# Side-chain changes in an antibody Fv modelled against an SH2 domain-containing protein

The target was an SH2 domain-containing protein from Neobatrachia.

Target sequence: MGLESKPWYGGEMERREAEWALRRINKDGCFLVRHSSAQNQSHSYTLAVLYHDHIYNIPIRTAGTLGFSLGKEGKRHEEVFPSIVHLIEHYQIEQLYLVNRQTSERESTALLYPALL

Starting Fv, numbered sequentially along each chain: VH: QVQLQQSGAELMKPGASVKISCKATGYTFTNYSMAWVKQRPGHGLEWIGEIDLDDGYTNYNEKFKGKATFTADTSSNTAYMQLSSLTSEDSAVYYCARSDKRIFALDYWGQGTTLTVSS VL: DIQMTQTTSSLSASLGDRVTISCRASQDVYNLLNWYQQKPDGTVKLLIYYASKLQSGVPSRFSGSGSGTDYSLTISNLEQEDIATYFCQQYKGPALTFGGGTKLEIK

Computed backbone of the complex, before any changes:
């Protein structure tokens, strides 16, 4: 697995702490993964990414025993990855598409800077 | 000009619920979190929790889980805190305050709302 | 929770004096330490954030210092308008907590 040893994995980190870690680095594409602390959610992990002065908190959902995918349940299904590590490694190379809910702007970034070095 | 205007004083009976409003002007409401703070005479300031106005994520102080509920109406730039099952321990002044995550502080505060709970 | 202690609850000083208000955290707060002024009418303003940074519009006679667990607010050249209660507050979390406050009186 190797998840626990990754410089981007924060474990039980709360949202405020995660956001402080990202803003301390303050580089577009800096990121971390943490356990989700939100009530009544169906997922265990969150990917947090800073891009253009906005922090995106993207749920990582389980696909039963098949693996993990990014984002909330919806009509369009994202790729399923066999582990969180595979998911993150994919987006360290490929563009992750982001929608800023405030501006409706659509942007993209790769996951560039692990925030927990 | 950043302003947070809170609803007026409330007199309530034990067991009731109350909803305090906090209307924001002078900035982009959804770019910030709104914190709520309780002050009783002689007890200082207690952070109740906050709501992230970007996505509605709430974070409550454990002491206030089940007591306080945060909501917001982004069309009117208004945040709300509901307090349920009121007791005399809930008599206090309640503040809303804008949480600026870029400077890690509560940079603007409302004027306070006095709640009195008496039988 | 991180406990914030202001051991001096009340302080009396003369106009023009320099006063220092202390604040201790129960653990390192990594300079995520703020100072607030509450006037007698209940009005609250941010004075200092990130231990030492002055909020816009706050007079330069206010300054903050410290690191780790020990922090201070210094007010130089006291003025009548400085009659207030001063609170420190940590932003490290997960719960934000405040010191008990230091009431400043001018005599």
């Amino acid at each position: 697995m190797g998840l626990e040893s990754k410089p981007w994995y924060g474990g039980e980190m709360e949202r405020r702490e995660a956001e402080w870690a990202l803003r301390r680095i303050n580089k577009d594409g800096c990121f971390l993964v943490r356990h989700s602390s939100a009530q009544n959610q169906s997922h265990s992990y969150t990917l947090a990414v800073l891009y253009h002065d906005h922090i995106y908190n993207i749920p990582i959902r389980t696909a039963g025993t098949l693996g993990f995918s990014l984002g909330k349940e919806g009509k369009r299904h994202e790729e399923v990855f066999p582990s969180i590590v595979h998911l993150i490694e994919h987006y360290q190379i490929e563009q992750l598409y982001l929608v800023n809910r405030q501006t409706s702007e659509r942007e993209s970034t790769a996951l560039l800077y692990p925030a927990l070095l | 000009q950043v302003q947070l205007q809170q609803s007026g004083a409330e007199l309530m009976k034990p067991g009731a619920s109350v909803k305090i409003s906090c209307k924001a002007t002078g900035y982009t409401f959804t770019n910030y979190s709104m914190a709520w703070v309780k002050q009783r005479p002689g007890h200082g300031l207690e952070w109740i929790g906050e709501i992230d106005l970007d996505d509605g994520y709430t974070n409550y102080n454990e002491k206030f889980k089940g007591k306080a509920t945060f909501t917001a109406d982004t069309s009117s730039n208004t945040a709300y805190m509901q307090l349920s099952s009121l007791t005399s321990e809930d008599s206090a002044v309640y503040y809303c305050a804008r949480s600026d995550k870029r400077i890690f502080a509560l940079d603007y505060w409302g004027q306070g709302t006095t709640l009195t709970v008496s039988s | 929770d991180i406990q914030m202690t202001q051991t001096t609850s009340s302080l009396s000083a003369s106009l023009g004096d320099r006063v220092t208000i202390s604040c201790r955290a129960s653990q390192d707060v990594y300079n995520l330490l703020n100072w607030y002024q509450q006037k007698p009418d209940g009005t609250v303003k941010l004075l200092i954030y990130y231990a030492s940074k002055l909020q816009s519009g706050v007079p330069s006679r206010f300054s903050g210092s410290g690191s780790g667990t020990d922090y201070s607010l210094t007010i130089s050249n006291l003025e009548q308008e400085d009659i207030a209660t001063y609170f420190c507050q940590q932003y490290k979390g997960p719960a934000l907590t405040f010191g008990g406050g230091t009431k400043l009186e001018i005599k």

All structures and binding outcomes described here were computed, and none was measured experimentally.

## Light V29I

Carrying light V29I, the binder was predicted to bind far worse than the template, the best design so far and at this point the starting Fv. Light V29, in CDR-L1, had made no persistent contact with the target, and the candidate could not be placed with confidence. The extra methylene may have disturbed the loop, but the contacts did not explain the loss.

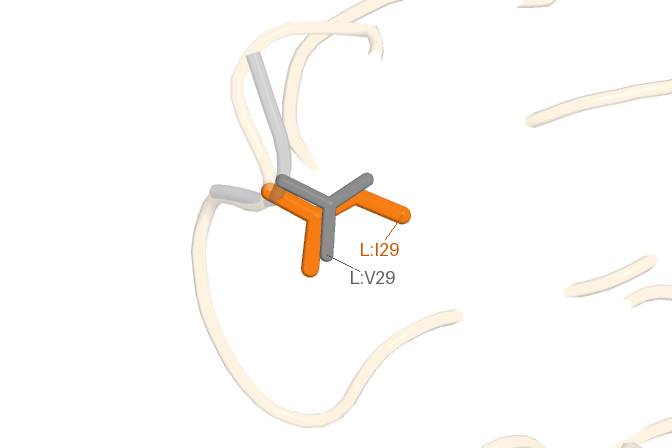
Light V29I laid onto the template's pose, with the old side chain gray and the new one orange; target residues, blue in these close-ups, are too distant to be drawn. Each close-up shows one of several predicted models, with close polar atoms joined by dashes; a bond that most other predictions lack is treated as absent in the text.

## Heavy D55E + N59E

The predicted affinity of the heavy D55E + N59E candidate came out far behind that of the template. In CDR-H2, heavy D55 had formed a salt bridge with target R15, while heavy N59 only grazed target R16. No reliable binding mode emerged, although both new residues were acidic and both positions had lain near arginines. Complementary charge was apparently not enough, though neither change could be blamed individually.

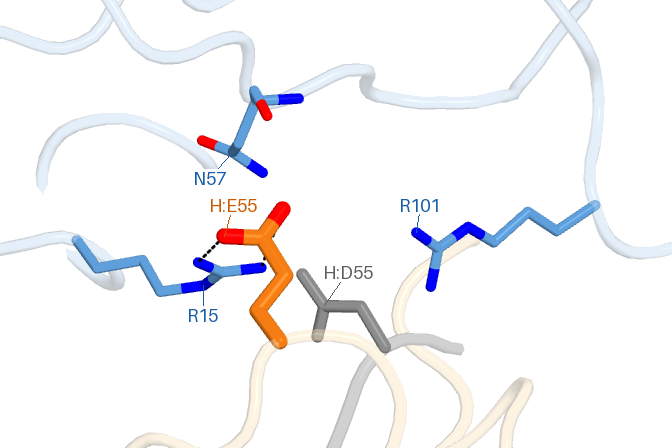
Heavy D55E with target R15, N57 and R101.

## Heavy D55W

The heavy D55W candidate was modelled as a far weaker binder than the template. Tryptophan removed the carboxylate that had paired with target R15 and put a large ring system in its place. The resulting complex was too uncertain to interpret, but lost charge and added bulk were both plausible causes.

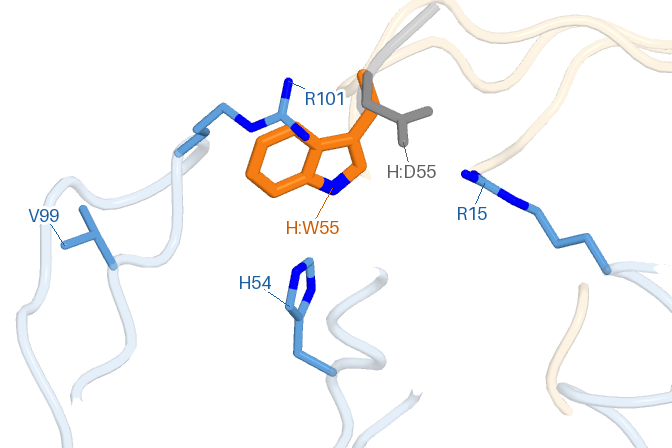
Heavy D55W laid onto the template's pose, with target R15, H54, V99 and R101.

## Heavy D55L

Heavy D55L was flagged for a predicted loss of affinity relative to the template. Leucine branches much as aspartate does but is nonpolar, so it could not maintain the salt bridge with target R15. The candidate had no dependable placement on the target, suggesting that a similar shape could not stand in for the charge.

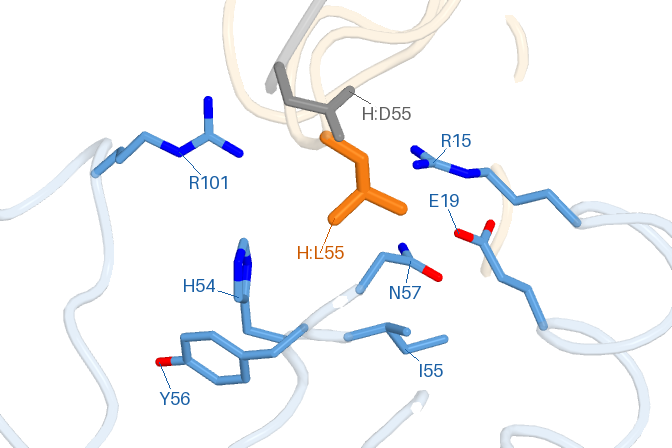
Heavy D55L laid onto the template's pose, with target R15, E19, H54, I55, Y56, N57 and R101.

## Heavy D55A

Applied to the template, heavy D55A yielded a looser binder in the prediction, again without a well-defined complex. Alanine is unlikely to cause crowding, so the missing salt bridge with target R15 was the simplest explanation. Together, the candidates at this position suggested a need for a short acidic side chain, although glutamate had been tested only alongside another change.

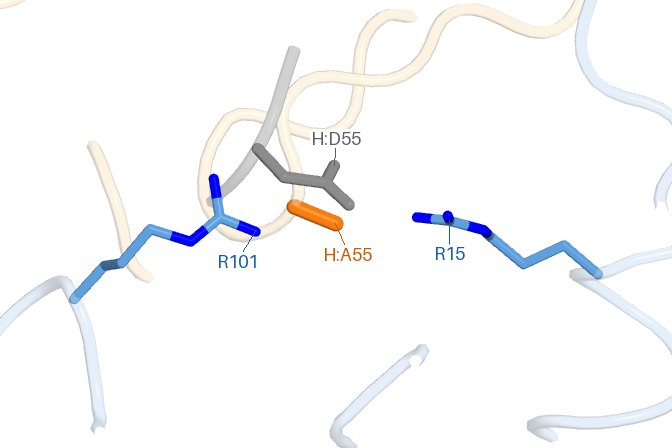
Heavy D55A laid onto the template's pose, with target R15 and R101.

## Light Y30I

With light Y30I, the binder formed a computed interaction weaker than that of the template. Light Y30, in CDR-L1, had rested against target W20, and the candidate's position on the target was uncertain. Isoleucine is hydrophobic but shorter and not flat, and it may have been unable to reproduce the contact made by the aromatic ring.

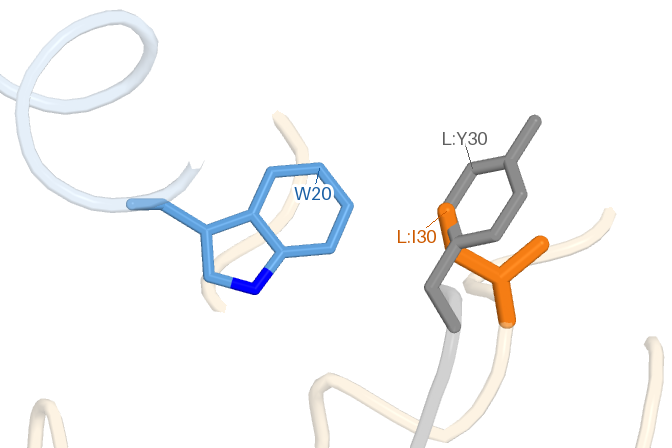
Light Y30I laid onto the template's pose, with target W20.

## Heavy R102S

Carrying heavy R102S, the binder was expected to bind far worse than the template. Heavy R102, in CDR-H3, had lain against target D53 and formed a salt bridge with it, while also sitting near the like charge of target R23. No trustworthy complex was obtained with serine. Any relief from repulsion was probably outweighed by losing the length and charge needed to engage target D53.

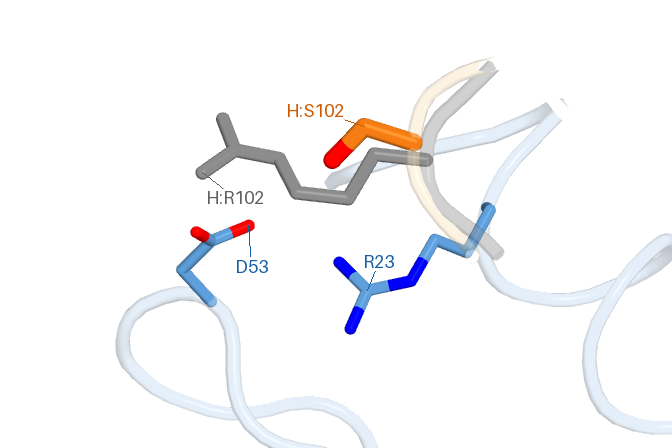
Heavy R102S with target R23 and D53, the variant laid onto the template's pose.

## Light P94S

The modelled affinity of the light P94S candidate came out ahead, and it became the template. In CDR-L3, serine kept both the contact with target E14 and the backbone hydrogen bond to target R16 that proline had made. Nearby, light Y91 gained a backbone hydrogen bond to target R16, while heavy W47 lost contact with that arginine. Removing the constraint of the proline ring may have let the loop present its backbone more favorably.

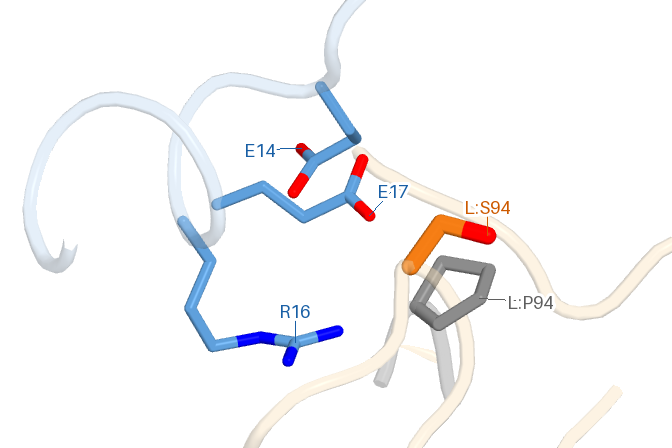
Light P94S with target E14, R16 and E17.

## Heavy D52Y + G56L

The heavy D52Y + G56L candidate was predicted to be a weaker binder than the template. Heavy D52 had formed a salt bridge with target R15, despite lying near the like charge of target E19, and heavy G56 had made no lasting contact. The candidate did not dock convincingly. Loss of the salt bridge or strain from replacing a glycine in CDR-H2 could have been responsible, and the pairing did not distinguish them.

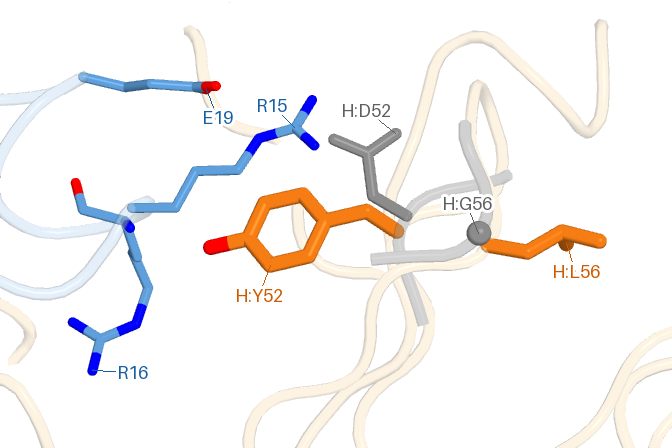
Heavy D52Y + G56L with target R15, R16 and E19.

## Heavy N31Q + light Y91K

Heavy N31Q + light Y91K was flagged for a large predicted loss of affinity against the template. Heavy N31, in CDR-H1, had touched and hydrogen-bonded to target Q102. Light Y91 had lain against target R16 and bonded to it through the backbone. The candidate's binding mode was unresolved. A lysine beside that arginine could have been repelled, but the longer amide at heavy position 31 might also have contributed.

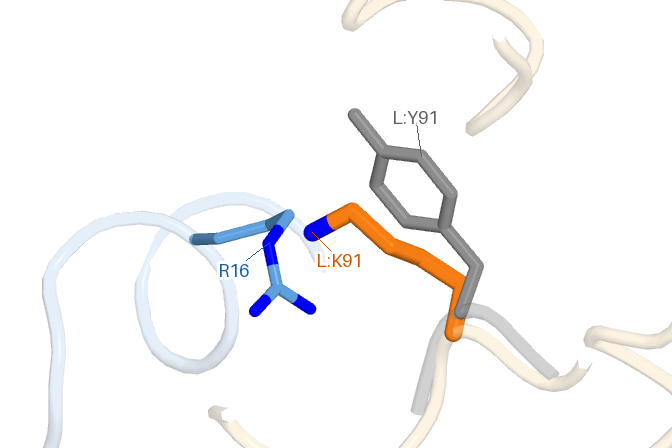
Light Y91K laid onto the template's pose, with target R16.

## Light L32G

Applied to the template, light L32G yielded a tighter predicted binder and was carried forward. The CDR-L1 leucine had pressed against target W20, whereas glycine hardly reached it. Light Y91 now made contact with that tryptophan, and heavy K101 came near the like charge of target R15. Removing the leucine may have made room for a better fit between the aromatic rings, which would explain why giving up a direct contact helped.

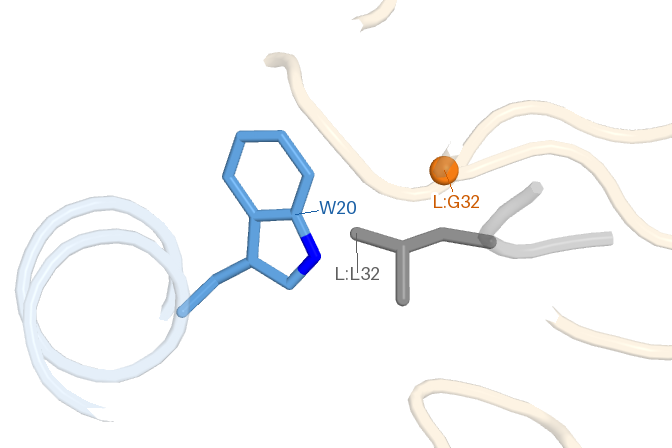
Light L32G with target W20.

## Light G93S

With light G93S, the binder formed a modelled interaction that roughly matched that of the template, and the change was not kept. The backbone at this CDR-L3 position hydrogen-bonded to target R16 with either residue, so the serine side chain appeared to add little.

Elsewhere, heavy N31 gained close contact with target Q102, heavy Y57 a hydrogen bond to the backbone of target R15, and heavy F104 contact with target R16. Heavy K101 lost both its salt bridge with target E19 and its unfavorable proximity to target R15. These shifts brought no clear net benefit.

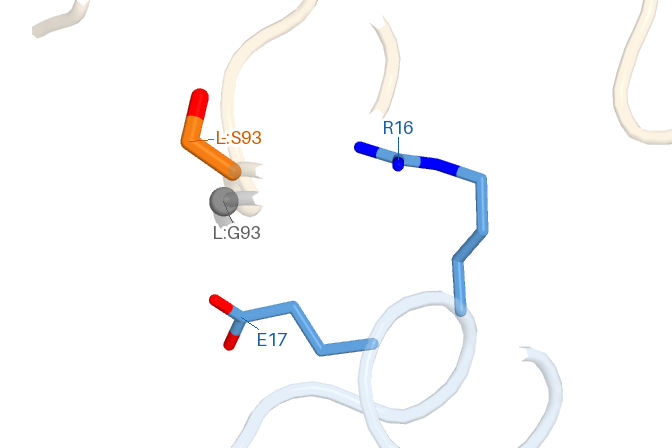
Light G93S with target R16 and E17.

## Heavy S33Y

Carrying heavy S33Y, the binder was predicted to bind better than the template and replaced it. The CDR-H1 serine had made no sustained contact, but tyrosine reached target E19, lying against it and forming a hydrogen bond. Its ring and hydroxyl suit a glutamate, which offers both a short nonpolar stem and a carboxylate.

The shifts at heavy N31, Y57, F104 and K101 seen with light G93S recurred, and heavy Y57 also lost contact with target S37. Because similar shifts had previously been neutral, the tyrosine's own contacts were the likelier source of the gain.

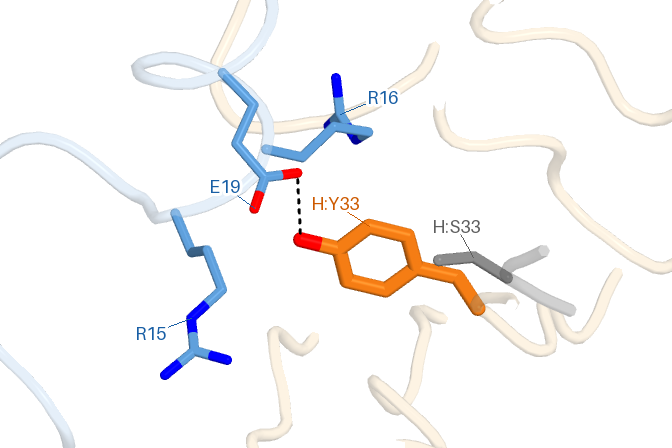
Heavy S33Y with target R15, R16 and E19.

## Light L96D

The computed affinity of the light L96D candidate came out far behind that of the template. The CDR-L3 leucine had rested against target R16, and aspartate formed a salt bridge with it instead. Heavy W47 regained contact with that arginine, but heavy K101 approached its like charge. Hydrogen bonds were lost from heavy N31 to target Q102 and from heavy Y57 to target E14 and the backbone of target R15. The new ion pair apparently did not repay these losses and the likely cost of burying a carboxylate.

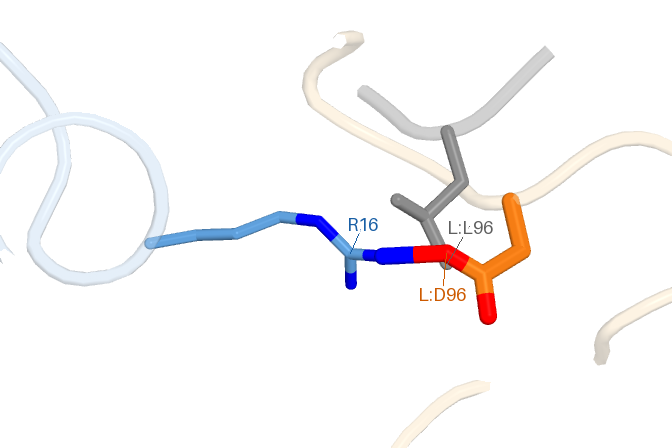
Light L96D with target R16.

## Heavy R102K + light K92V

The heavy R102K + light K92V candidate was modelled as the stronger binder and became the template. Lysine at heavy position 102 preserved the close contact and salt bridge with target D53, and the like-charge approach to target R23 disappeared. In CDR-L3, light K92 had only brushed target E17 and W20, whereas valine settled against the tryptophan. Reduced repulsion and better hydrophobic contact were both plausible benefits, but neither change was tested alone.

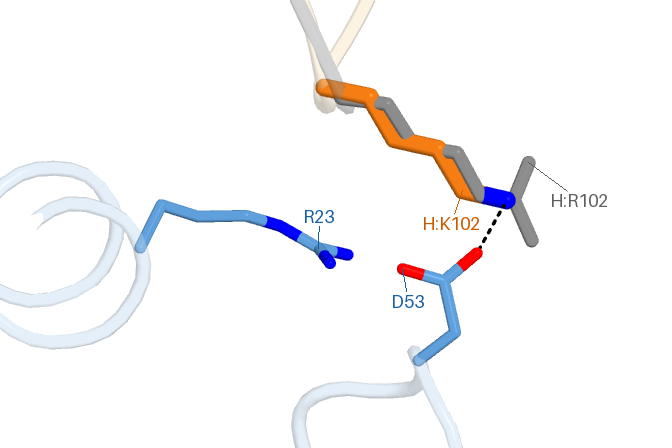
Heavy R102K with target R23 and D53.

## Light Y91V

Light Y91V was flagged for a predicted drop in affinity relative to the template. Valine still touched target W20, but the backbone hydrogen bond from this position to target R16 was lost. A new backbone hydrogen bond from heavy T58 to target Q39 evidently did not compensate. The larger aromatic side chain may have helped to hold CDR-L3 in position beside the arginine.

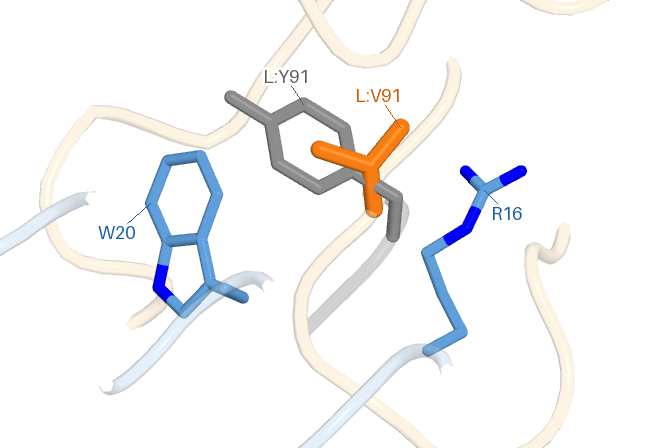
Light Y91V with target R16 and W20.

## Heavy N31S

Applied to the template, heavy N31S yielded a binder of about equal predicted affinity and was not retained. Serine kept the hydrogen bond to target Q102 but gave up the additional close contact made by asparagine. The hydrogen bond therefore seemed to matter more than the extra surface.

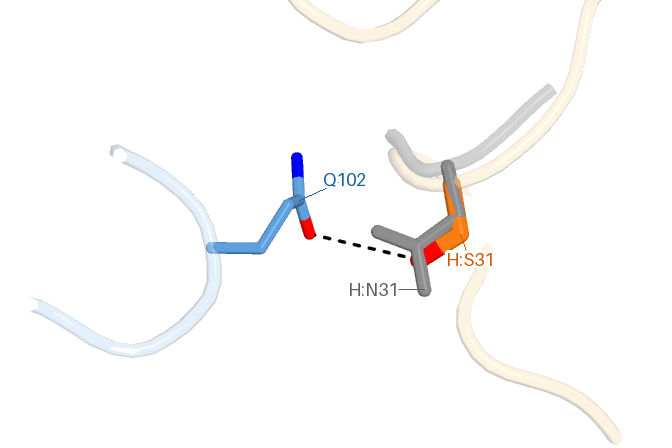
Heavy N31S with target Q102.

## Final design and target preferences

The best design was the heavy R102K + light K92V candidate, which also carried light P94S, light L32G and heavy S33Y. It was predicted to bind far better than the starting Fv, with a confidently modelled interface.

Final Fv: VH: QVQLQQSGAELMKPGASVKISCKATGYTFTNYYMAWVKQRPGHGLEWIGEIDLDDGYTNYNEKFKGKATFTADTSSNTAYMQLSSLTSEDSAVYYCARSDKKIFALDYWGQGTTLTVSS VL: DIQMTQTTSSLSASLGDRVTISCRASQDVYNGLNWYQQKPDGTVKLLIYYASKLQSGVPSRFSGSGSGTDYSLTISNLEQEDIATYFCQQYVGSALTFGGGTKLEIK

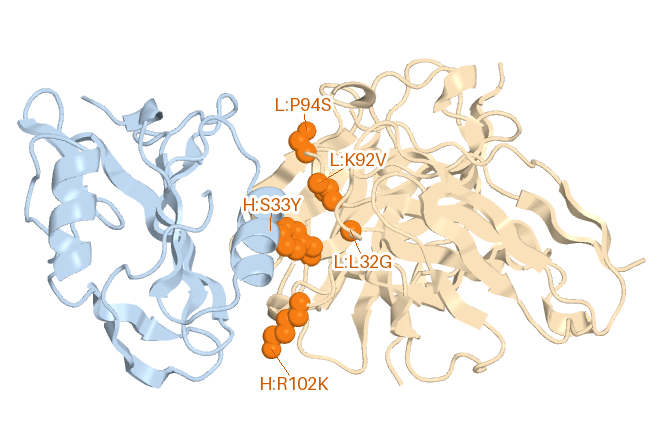
The whole final complex, with the target pale blue, the binder pale orange and side chains that differ from the start shown as orange spheres.

The interface centered on the target helix bearing R15, R16, E19, W20 and R23. At target R15, the predictions favored short acidic side chains at heavy positions 52 and 55, with heavy Y57 alongside. Target R16 was held by a salt bridge from heavy E50, backbone hydrogen bonds from light Y91, G93 and S94, and nonpolar contact from light L96.

Around target W20, the predictions favored aromatic or hydrophobic residues at heavy F104, light Y91 and light V92, with glycine leaving room at light position 32. They also favored tyrosine at heavy position 33 for target E19, and at light position 30, which finally lay against target R24. In the target's loops, D53 suited a long basic residue at heavy position 102, Q102 accepted asparagine or serine at heavy position 31, and R101 paired with heavy D54.

The predictions argued against replacing heavy D55, shortening heavy position 102 to serine, exchanging light Y30 or Y91 for branched aliphatic residues, and enlarging light V29 to isoleucine. They also disfavored aspartate at light position 96, even though it formed a salt bridge with target R16.